# Reshaping a minibinder for a bacterial leucyl/phenylalanyl-tRNA–protein transferase

The starting design is a 63-residue minibinder with two helices, set against strands and loops near the beginning of a bacterial leucyl/phenylalanyl-tRNA–protein transferase. All structures and outcomes here are computer predictions, with no experimental confirmation.

Target sequence: MIWLSDKIEFPDYAYTTKDGIIALGGDLSAERLIFAYENGIFPWFSEDEPIVWYCPLKRMVLYPDHLRISKSMRRLINKGTFTITENKNFEEVIYNCKNIDRNDGLGTWITNEMEQAYINLHKKGIAKSIEVWQNDVLVGGLYGLEINDIFCGESMFSKVSNASKIAFIYLVKKSSYKLIDCQVYNSHLASLGAKEIERATFLKVLKNLD

Starting binder sequence: RERELRFVRRMLRRLAGILRAILEELKENIEDEEELNEALEIAFEVYLSLKERFEELERRLRQ

Predicted starting complex, target first:
């Protein structure tokens, strides 16, 4: 584990701790964030912590053709009570993701600095959002980064039951991404067909190797 | 129950602040890069261990 300099670089993957931490410090500039995600590295830290960079030894992913949709979810989607948009209000999506974390009584991992950094990436066309509307009210959504042919899912929120699942299913079905990067284990996404793979396998896909 | 929950949350915030102070002190006082990286790793591993225990207690108190 290494403390980063101002140079846009990361240490060798062998420096990753058993907890999946590869580096501390640096900044949240667009250039560093893009370089990090291109190398399978992402920031994950709480408000009072330094910037913490992760490259987990196991990676949660969804292969699009492994998507599982339950009968109840199919019925819900087919009712047509939800409207889905892309990139209509990225700022509101990330704001809701940030505030849902605070309402759970846990420390927020989406800091003000993180929020602004991802809004900047959205202005550059790299960060994308999906919005789920009910009666013209934003009731769910997700955001993430488009890196090559991979969508790196960052966070999602749900104000009504299943709204975040609807956003995720839409993402997988409407896109041509090779892989959805879910980063760490999540039982919610496991129920939709996501699974953990070895980091080496994930990095091969990310970098278009083999 | 509610008092214990507020105490645990306050301790988590204080723990993160203490970690930041320790890391800054280590950076200022250890010149050898290998020794610094080892010290940073030890400090952060101890912090994560404590953080995880307090977060588990917080989850139990909310249930």
């Amino acid at each position: 584990m290494i403390w980063l300099s101002d140079k846009i670089e990361f240490p060798d993957y062998a420096y990753t701790t058993k907890d999946g931490i590869i580096a501390l410090g640096g900044d949240l500039s667009a250039e560093r964030l893009i370089f990090a995600y291109e190398n399978g590295i992402f920031p994950w830290f709480s408000e009072d912590e330094p910037i913490v960079w992760y490259c987990p030894l196991k990676r949660m992913v969804l292969y699009p053709d492994h998507l599982r949709i339950s009968k109840s979810m199919r019925r819900l989607i087919n009712k047509g009570t939800f409207t889905i948009t892309e990139n209509k209000n990225f700022e509101e999506v990330i704001y809701n993701c940030k505030n849902i974390d605070r309402n759970d009584g846990l420390g927020t991992w989406i800091t003000n600095e993180m929020e602004q950094a991802y809004i900047n990436l959205h202005k550059k066309g790299i960060a994308k959002s999906i919005e789920v509307w009910q009666n013209d009210v934003l009731v769910g959504g997700l955001y993430g980064l488009e890196i090559n042919d991979i969508f790196c899912g960052e966070s999602m929120f749900s104000k009504v039951s299943n709204a975040s699942k609807i956003a995720f299913i839409y993402l997988v079905k409407k896109s041509s991404y090779k892989l959805i990067d879910c980063q760490v284990y999540n039982s919610h996404l496991a129920s939709l067909g996501a699974k953990e793979i070895e980091r080496a396998t994930f990095l091969k896909v990310l970098k278009n190797l083999d | 129950r509610e008092r214990e929950l507020r105490f645990v949350r306050r301790m988590l915030r204080r723990l993160a602040g203490i970690l930041r102070a320790i890391l800054e002190e280590l950076k200022e006082n250890i010149e050898d890069e290998e020794e610094l990286n080892e010290a940073l790793e030890i400090a952060f591993e101890v912090y994560l261990s404590l953080k995880e225990r307090f977060e588990e207690l917080e989850r139990r108190l909310r249930q």

The binder's first helix reaches the target's Trp3, Asp48 and Glu49. Its second helix lies along the target's Met1, Ile2 and Trp3, covers a nonpolar patch formed by Ile21, Leu24 and Val52, and passes the acidic Asp19 and Glu49. Each round makes substitutions in the current lead, the best binder up to that point, and is judged against it.

## Round 1

Phe44, in the binder's second helix, rests on the target's Ile21, Leu24 and Val52. What does Phe44His do?

It is predicted to diminish binding, and the variant cannot be placed reliably on the target. Histidine is smaller and more polar than phenylalanine, so it probably suits this greasy patch less well. The starting design remains the current lead.

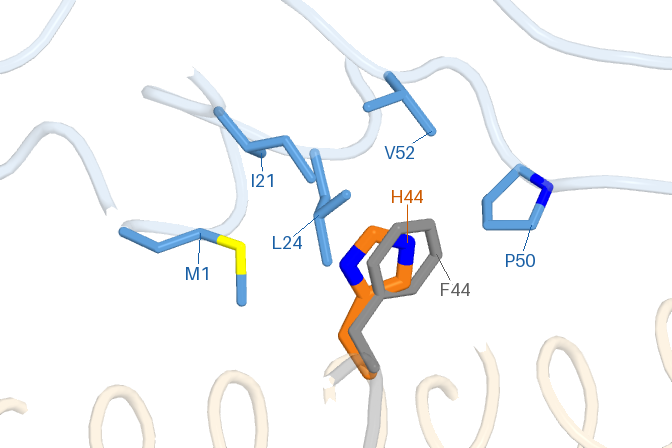
Phe44His beside the target's Met1, Ile21, Leu24, Pro50 and Val52, with the old side chain gray, the new one orange and target residues blue. Each close-up shows one of several predicted models, with close polar atoms joined by dashes; the description keeps to bonds found in a majority of the models.

## Round 2

Tyr47, also in the second helix, lies against the target's Glu49 and hydrogen-bonds to it. How does Tyr47Gln fare?

Predicted affinity falls sharply, and the substitution is dropped. The variant's placement is uncertain. Glutamine can donate hydrogen bonds, but it may lack the reach and flat surface that tyrosine offers Glu49.

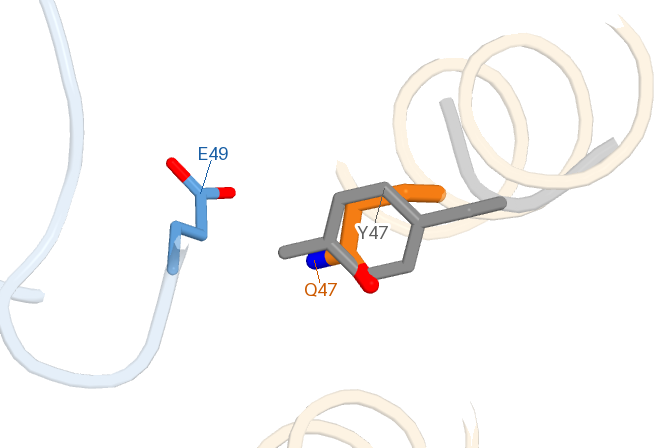
Tyr47Gln near the target's Glu49, with the variant laid onto the earlier design's pose.

## Round 3

Leu23, in the first helix, touches the target's Trp3, while Arg62, near the binder's end, hydrogen-bonds to the backbone of the target's Asp104. What follows from Leu23Phe + Arg62Phe?

The pair comes out behind in the prediction and is discarded. No dependable binding geometry emerges. Crowding beside Trp3, loss of the hydrogen bond, or both could be responsible.

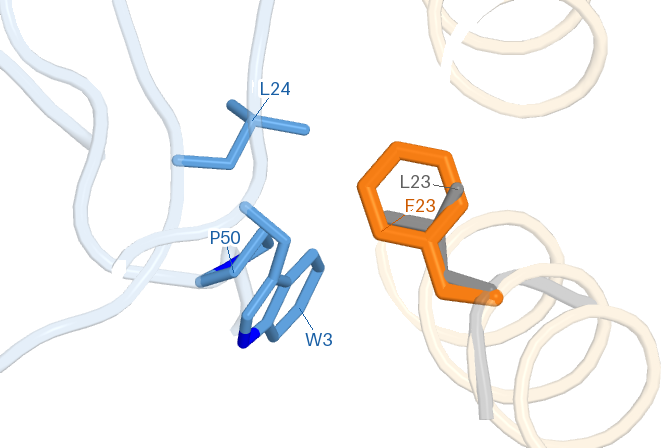
Leu23Phe near the target's Trp3, Leu24 and Pro50, with the variant overlaid on the earlier pose.

## Round 4

Tyr47 still meets the target's Glu49 with its ring and hydroxyl. What is the effect of Tyr47Trp?

It is predicted to impair binding, so tyrosine stays. Again the binder's position is unresolved. Tryptophan does less damage than glutamine, suggesting that an aromatic ring helps but that tyrosine's particular shape and hydroxyl matter too.

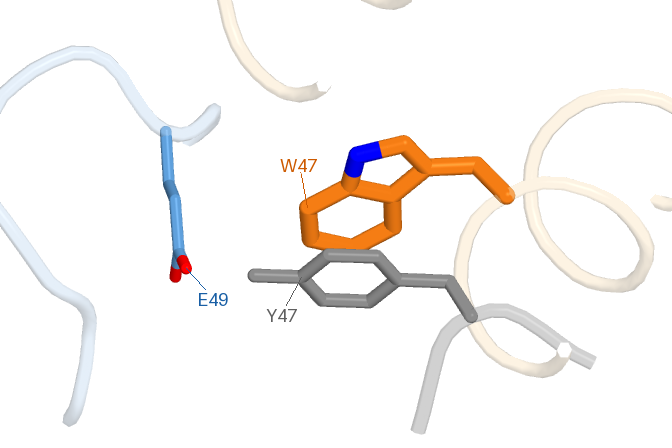
Tyr47Trp next to the target's Glu49.

## Round 5

Leu40, in the second helix, sits against the target's Trp3. How does Leu40Arg compare?

Predicted affinity rises, making this the current lead. Arg40 keeps the contact with Trp3, where its long chain and positive tip may suit the electron-rich ring. Neighbors adjust too: the binder's Arg20 gains a salt bridge to the target's Asp48, and Asn37 moves from the target's Ile2 to Trp3. The binder's Ala16 and Lys27 lose contact with Asp48 and Trp3, respectively.

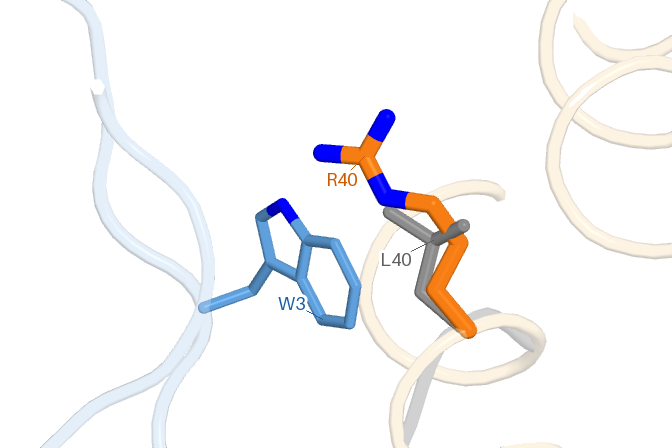
Leu40Arg beside the target's Trp3, with the old binder laid onto the new pose.

## Round 6

The binder's Leu23 now touches the target's Trp3 and Pro50, and Tyr47 retains its hydrogen bond to Glu49. What happens with Leu23Arg + Tyr47Leu?

The variant comes out far behind in the prediction and is set aside. It has no trustworthy placement. Arginine brings charge to a nonpolar contact, and leucine cannot hydrogen-bond to Glu49, so either might explain the loss.

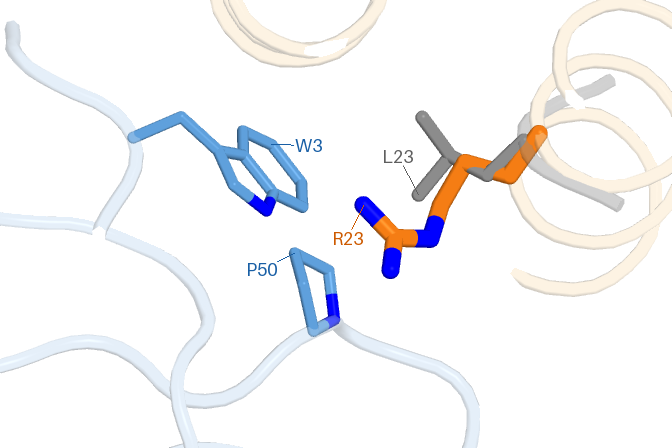
Leu23Arg near the target's Trp3 and Pro50, with the variant superimposed on the earlier pose.

## Round 7

Glu52, in the binder's second helix, lies close to the target's Asp19, and both are negatively charged. What does Glu52Gln change?

It is predicted to boost binding and joins the current lead. Gln52 hydrogen-bonds to Asp19. Swapping a carboxylate for an amide of similar size probably turns repulsion into attraction.

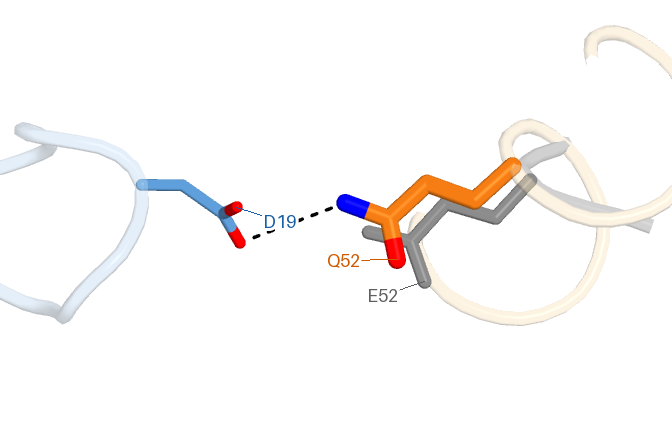
Glu52Gln beside the target's Asp19.

## Round 8

The binder's Leu23 continues to lean on the target's Trp3 and Pro50. What is the result of Leu23Trp?

Predicted affinity falls steeply, and leucine is retained. The prediction cannot settle on how this variant sits. Since the substitution stands alone, the loss belongs to position 23, where tryptophan is plausibly too bulky.

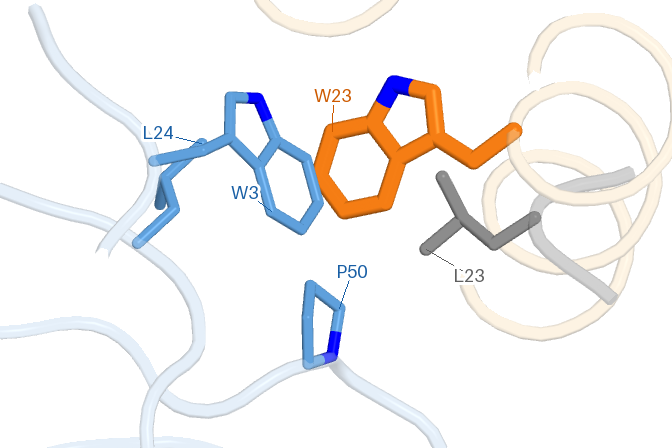
Leu23Trp among the target's Trp3, Leu24 and Pro50.

## Round 9

The binder's Phe44 now contacts the target's Met1, Leu24, Pro50 and Val52, and its neighbor Glu45 touches Met1. How does Phe44Tyr + Glu45Leu perform?

The pair is predicted to impair binding severely and is not kept. Both new residues retain the old partners, so the contacts do not explain the drop. Burying tyrosine's hydroxyl in a nonpolar patch could be costly, though this round cannot separate the two substitutions.

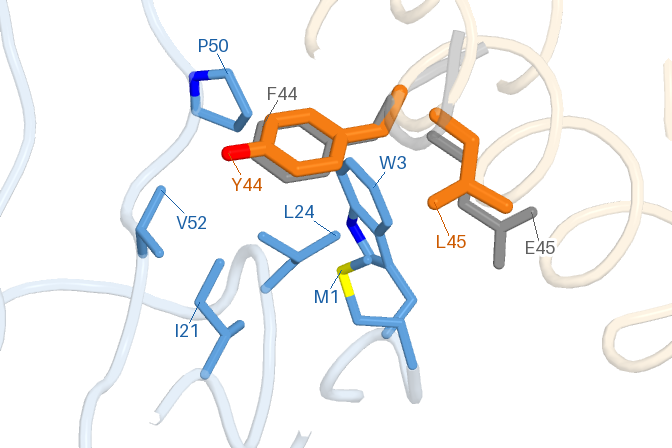
Phe44Tyr + Glu45Leu with the target's Met1, Trp3, Ile21, Leu24, Pro50 and Val52.

## Round 10

Arg20, in the first helix, forms a salt bridge with the target's Asp48, while the binder's Gln52 hydrogen-bonds to Asp19. What comes of Arg20Lys + Gln52Lys?

This variant comes out ahead in the prediction and becomes the current lead. Lys20 preserves the bridge to Asp48, and Lys52 makes one with Asp19. The progression at position 52 from negative to neutral to positive fits a benefit from opposite charges, although Lys20 may also contribute.

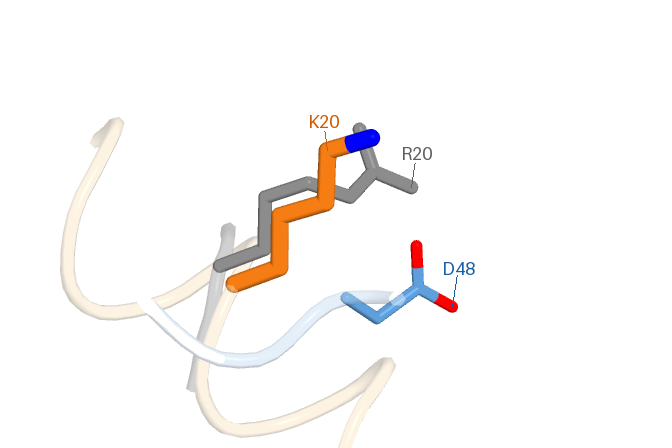
Arg20Lys beside the target's Asp48.

## Round 11

Leu12, in the first helix, has no lasting contact with the target, whereas Lys20 pairs with the target's Asp48. What does Leu12Phe + Lys20Arg do?

It is predicted to diminish binding greatly, and neither substitution is carried forward. The binder shifts: Phe12 grazes the target's Glu49, and Arg20 trades the salt bridge for contacts with Trp3, Pro50 and the Glu49 backbone. The first helix gains other contacts, but the binder's Leu23, Asn37 and Glu41 each lose one. Earlier leads accommodated Arg20, so Phe12 or the combination may drive the shift.

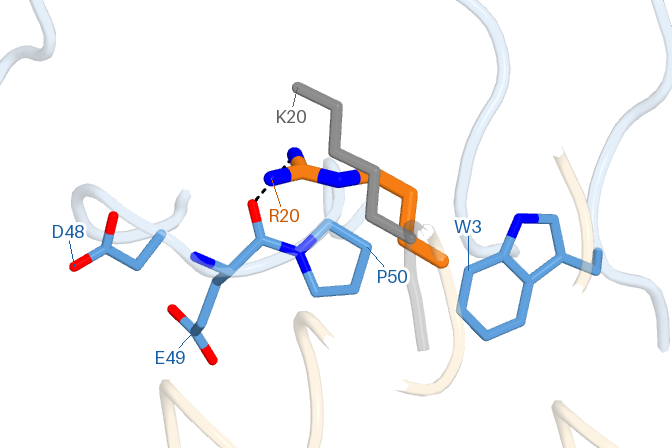
Lys20Arg with the target's Trp3, Asp48, Glu49 and Pro50, the old binder laid onto the new pose.

## Round 12

In the second helix, Glu41 touches the target's Met1 and hydrogen-bonds to its backbone, while Leu48 only brushes Asp19 and Ile21. How does Glu41Ile + Leu48Phe fare?

The pair is predicted to improve binding, and both enter the current lead. Ile41 nestles against the target's Met1, Ile2, Trp3 and Leu24, and Phe48 sits firmly on Asp19 and Ile21. The binder's Phe44 also reaches Ile21, and Lys52 settles against Asp19. Fuller nonpolar coverage probably outweighs the lost hydrogen bond, though neither substitution can be credited alone.

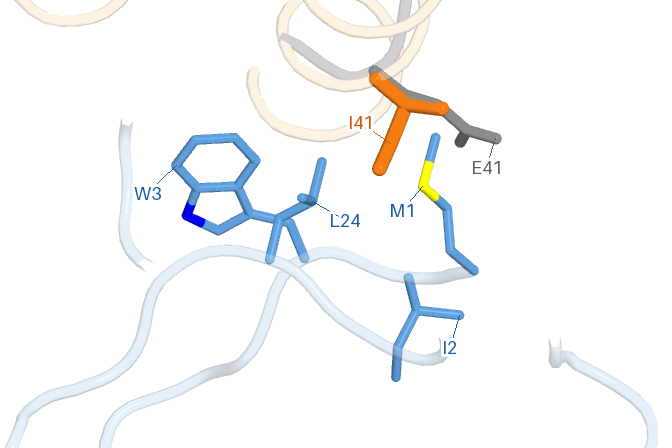
Glu41Ile among the target's Met1, Ile2, Trp3 and Leu24.

## Round 13

Glu28, in the first helix, makes no consistent target contact, and Asn37, in the second, touches the target's Trp3. What is the effect of Glu28Ala + Asn37Asp?

Predicted affinity falls a long way, so the current lead stands. The variant's position on the target is uncertain, leaving no contacts to explain the loss.

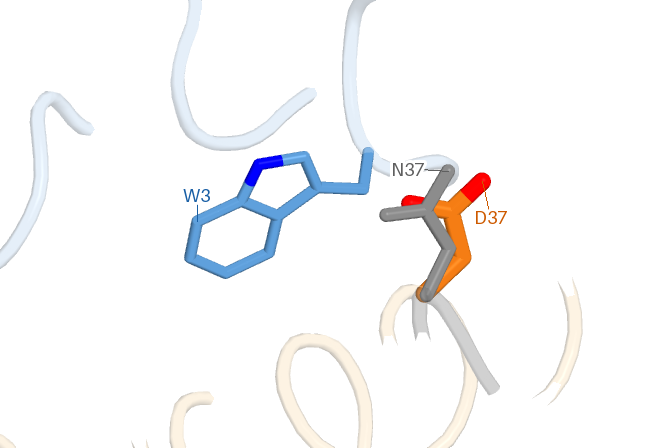
Asn37Asp near the target's Trp3, with the variant laid onto the earlier pose.

## Round 14

The binder's Glu28 remains clear of the target, and Glu45 rests against the target's Met1. What happens with Glu28Ala + Glu45Leu?

Predicted affinity is about the same, and the pair is not adopted. Ala28 makes no stable contact and Leu45 still touches Met1, while the binder's Ile41 loses Met1 and Leu24. The tolerance of Leu45 here points toward Tyr44 as the problem in round 9, although the surrounding binder has since changed.

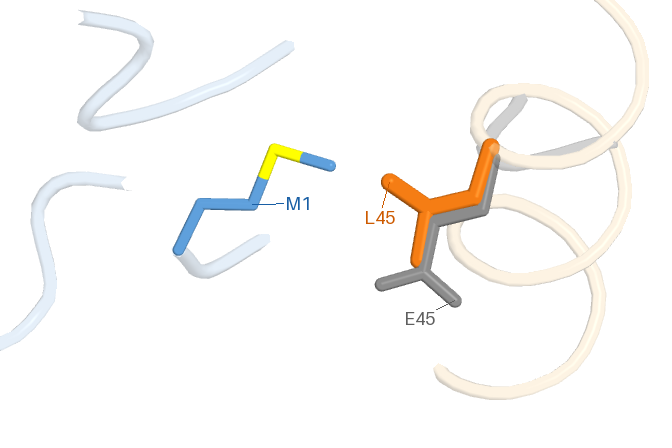
Glu45Leu beside the target's Met1.

## Round 15

Gly17, in the first helix, lightly touches the target's Asp48, and the binder's Asn37 lies against Trp3. How does Gly17Arg + Asn37Asp compare?

The prediction puts it roughly level with the current lead, which stays. Arg17 forms a salt bridge with Asp48, and Asp37 keeps the Trp3 contact. The binder's Arg9 and Leu19 reach the target's Gly105 and Pro50, respectively, but Ile41 loses Met1 and Leu24, so gains and losses may cancel. Ala28 and Asp37 have each been tolerated with another partner, suggesting that the loss in round 13 depends on context.

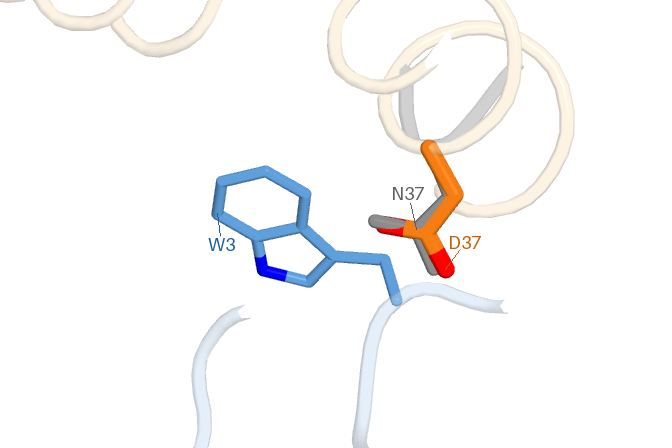
Asn37Asp beside the target's Trp3.

## The resulting design

The best design is the one from round 12, which differs from the start by Arg20Lys + Leu40Arg + Glu41Ile + Leu48Phe + Glu52Lys. It comes out far ahead of the starting design in the prediction, with a confidently modelled interface.

Final binder sequence: RERELRFVRRMLRRLAGILKAILEELKENIEDEEELNEARIIAFEVYFSLKKRFEELERRLRQ

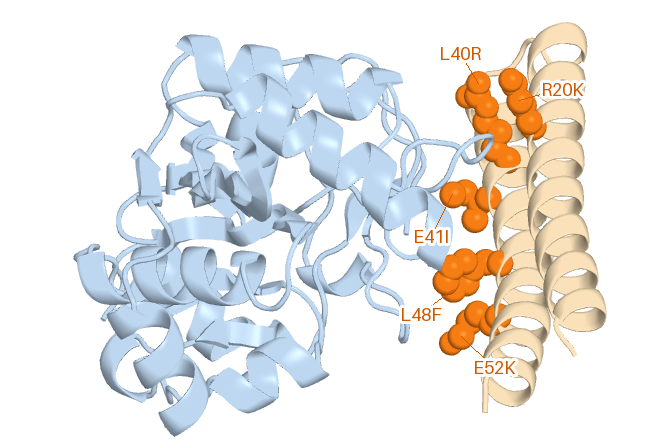
The whole final complex, with the target pale blue, the binder pale orange and side chains that differ from the start as orange spheres.

## What this target wants from a binder

The predictions favor a nonpolar center. Binder Phe44 covers the target's Met1, Ile21, Leu24, Pro50 and Val52, flanked by Ile41 and Phe48, which were beneficial as a pair. Around the target's Trp3, they favor a modestly sized leucine at binder position 23 and arginine at 40.

At the acidic rim, they favor positive charges and hydrogen-bond donors: binder Lys20 facing Asp48, Lys52 facing Asp19, and Tyr47 and Lys51 facing Glu49. Tyrosine outperforms both glutamine and tryptophan at position 47.

The predictions disfavor a negative charge at binder position 52, a bulky ring at 23, and histidine or probably tyrosine at 44. Extra contacts are not enough in themselves: variants that gain them along the first helix while losing established ones show no predicted advantage in rounds 11 and 15.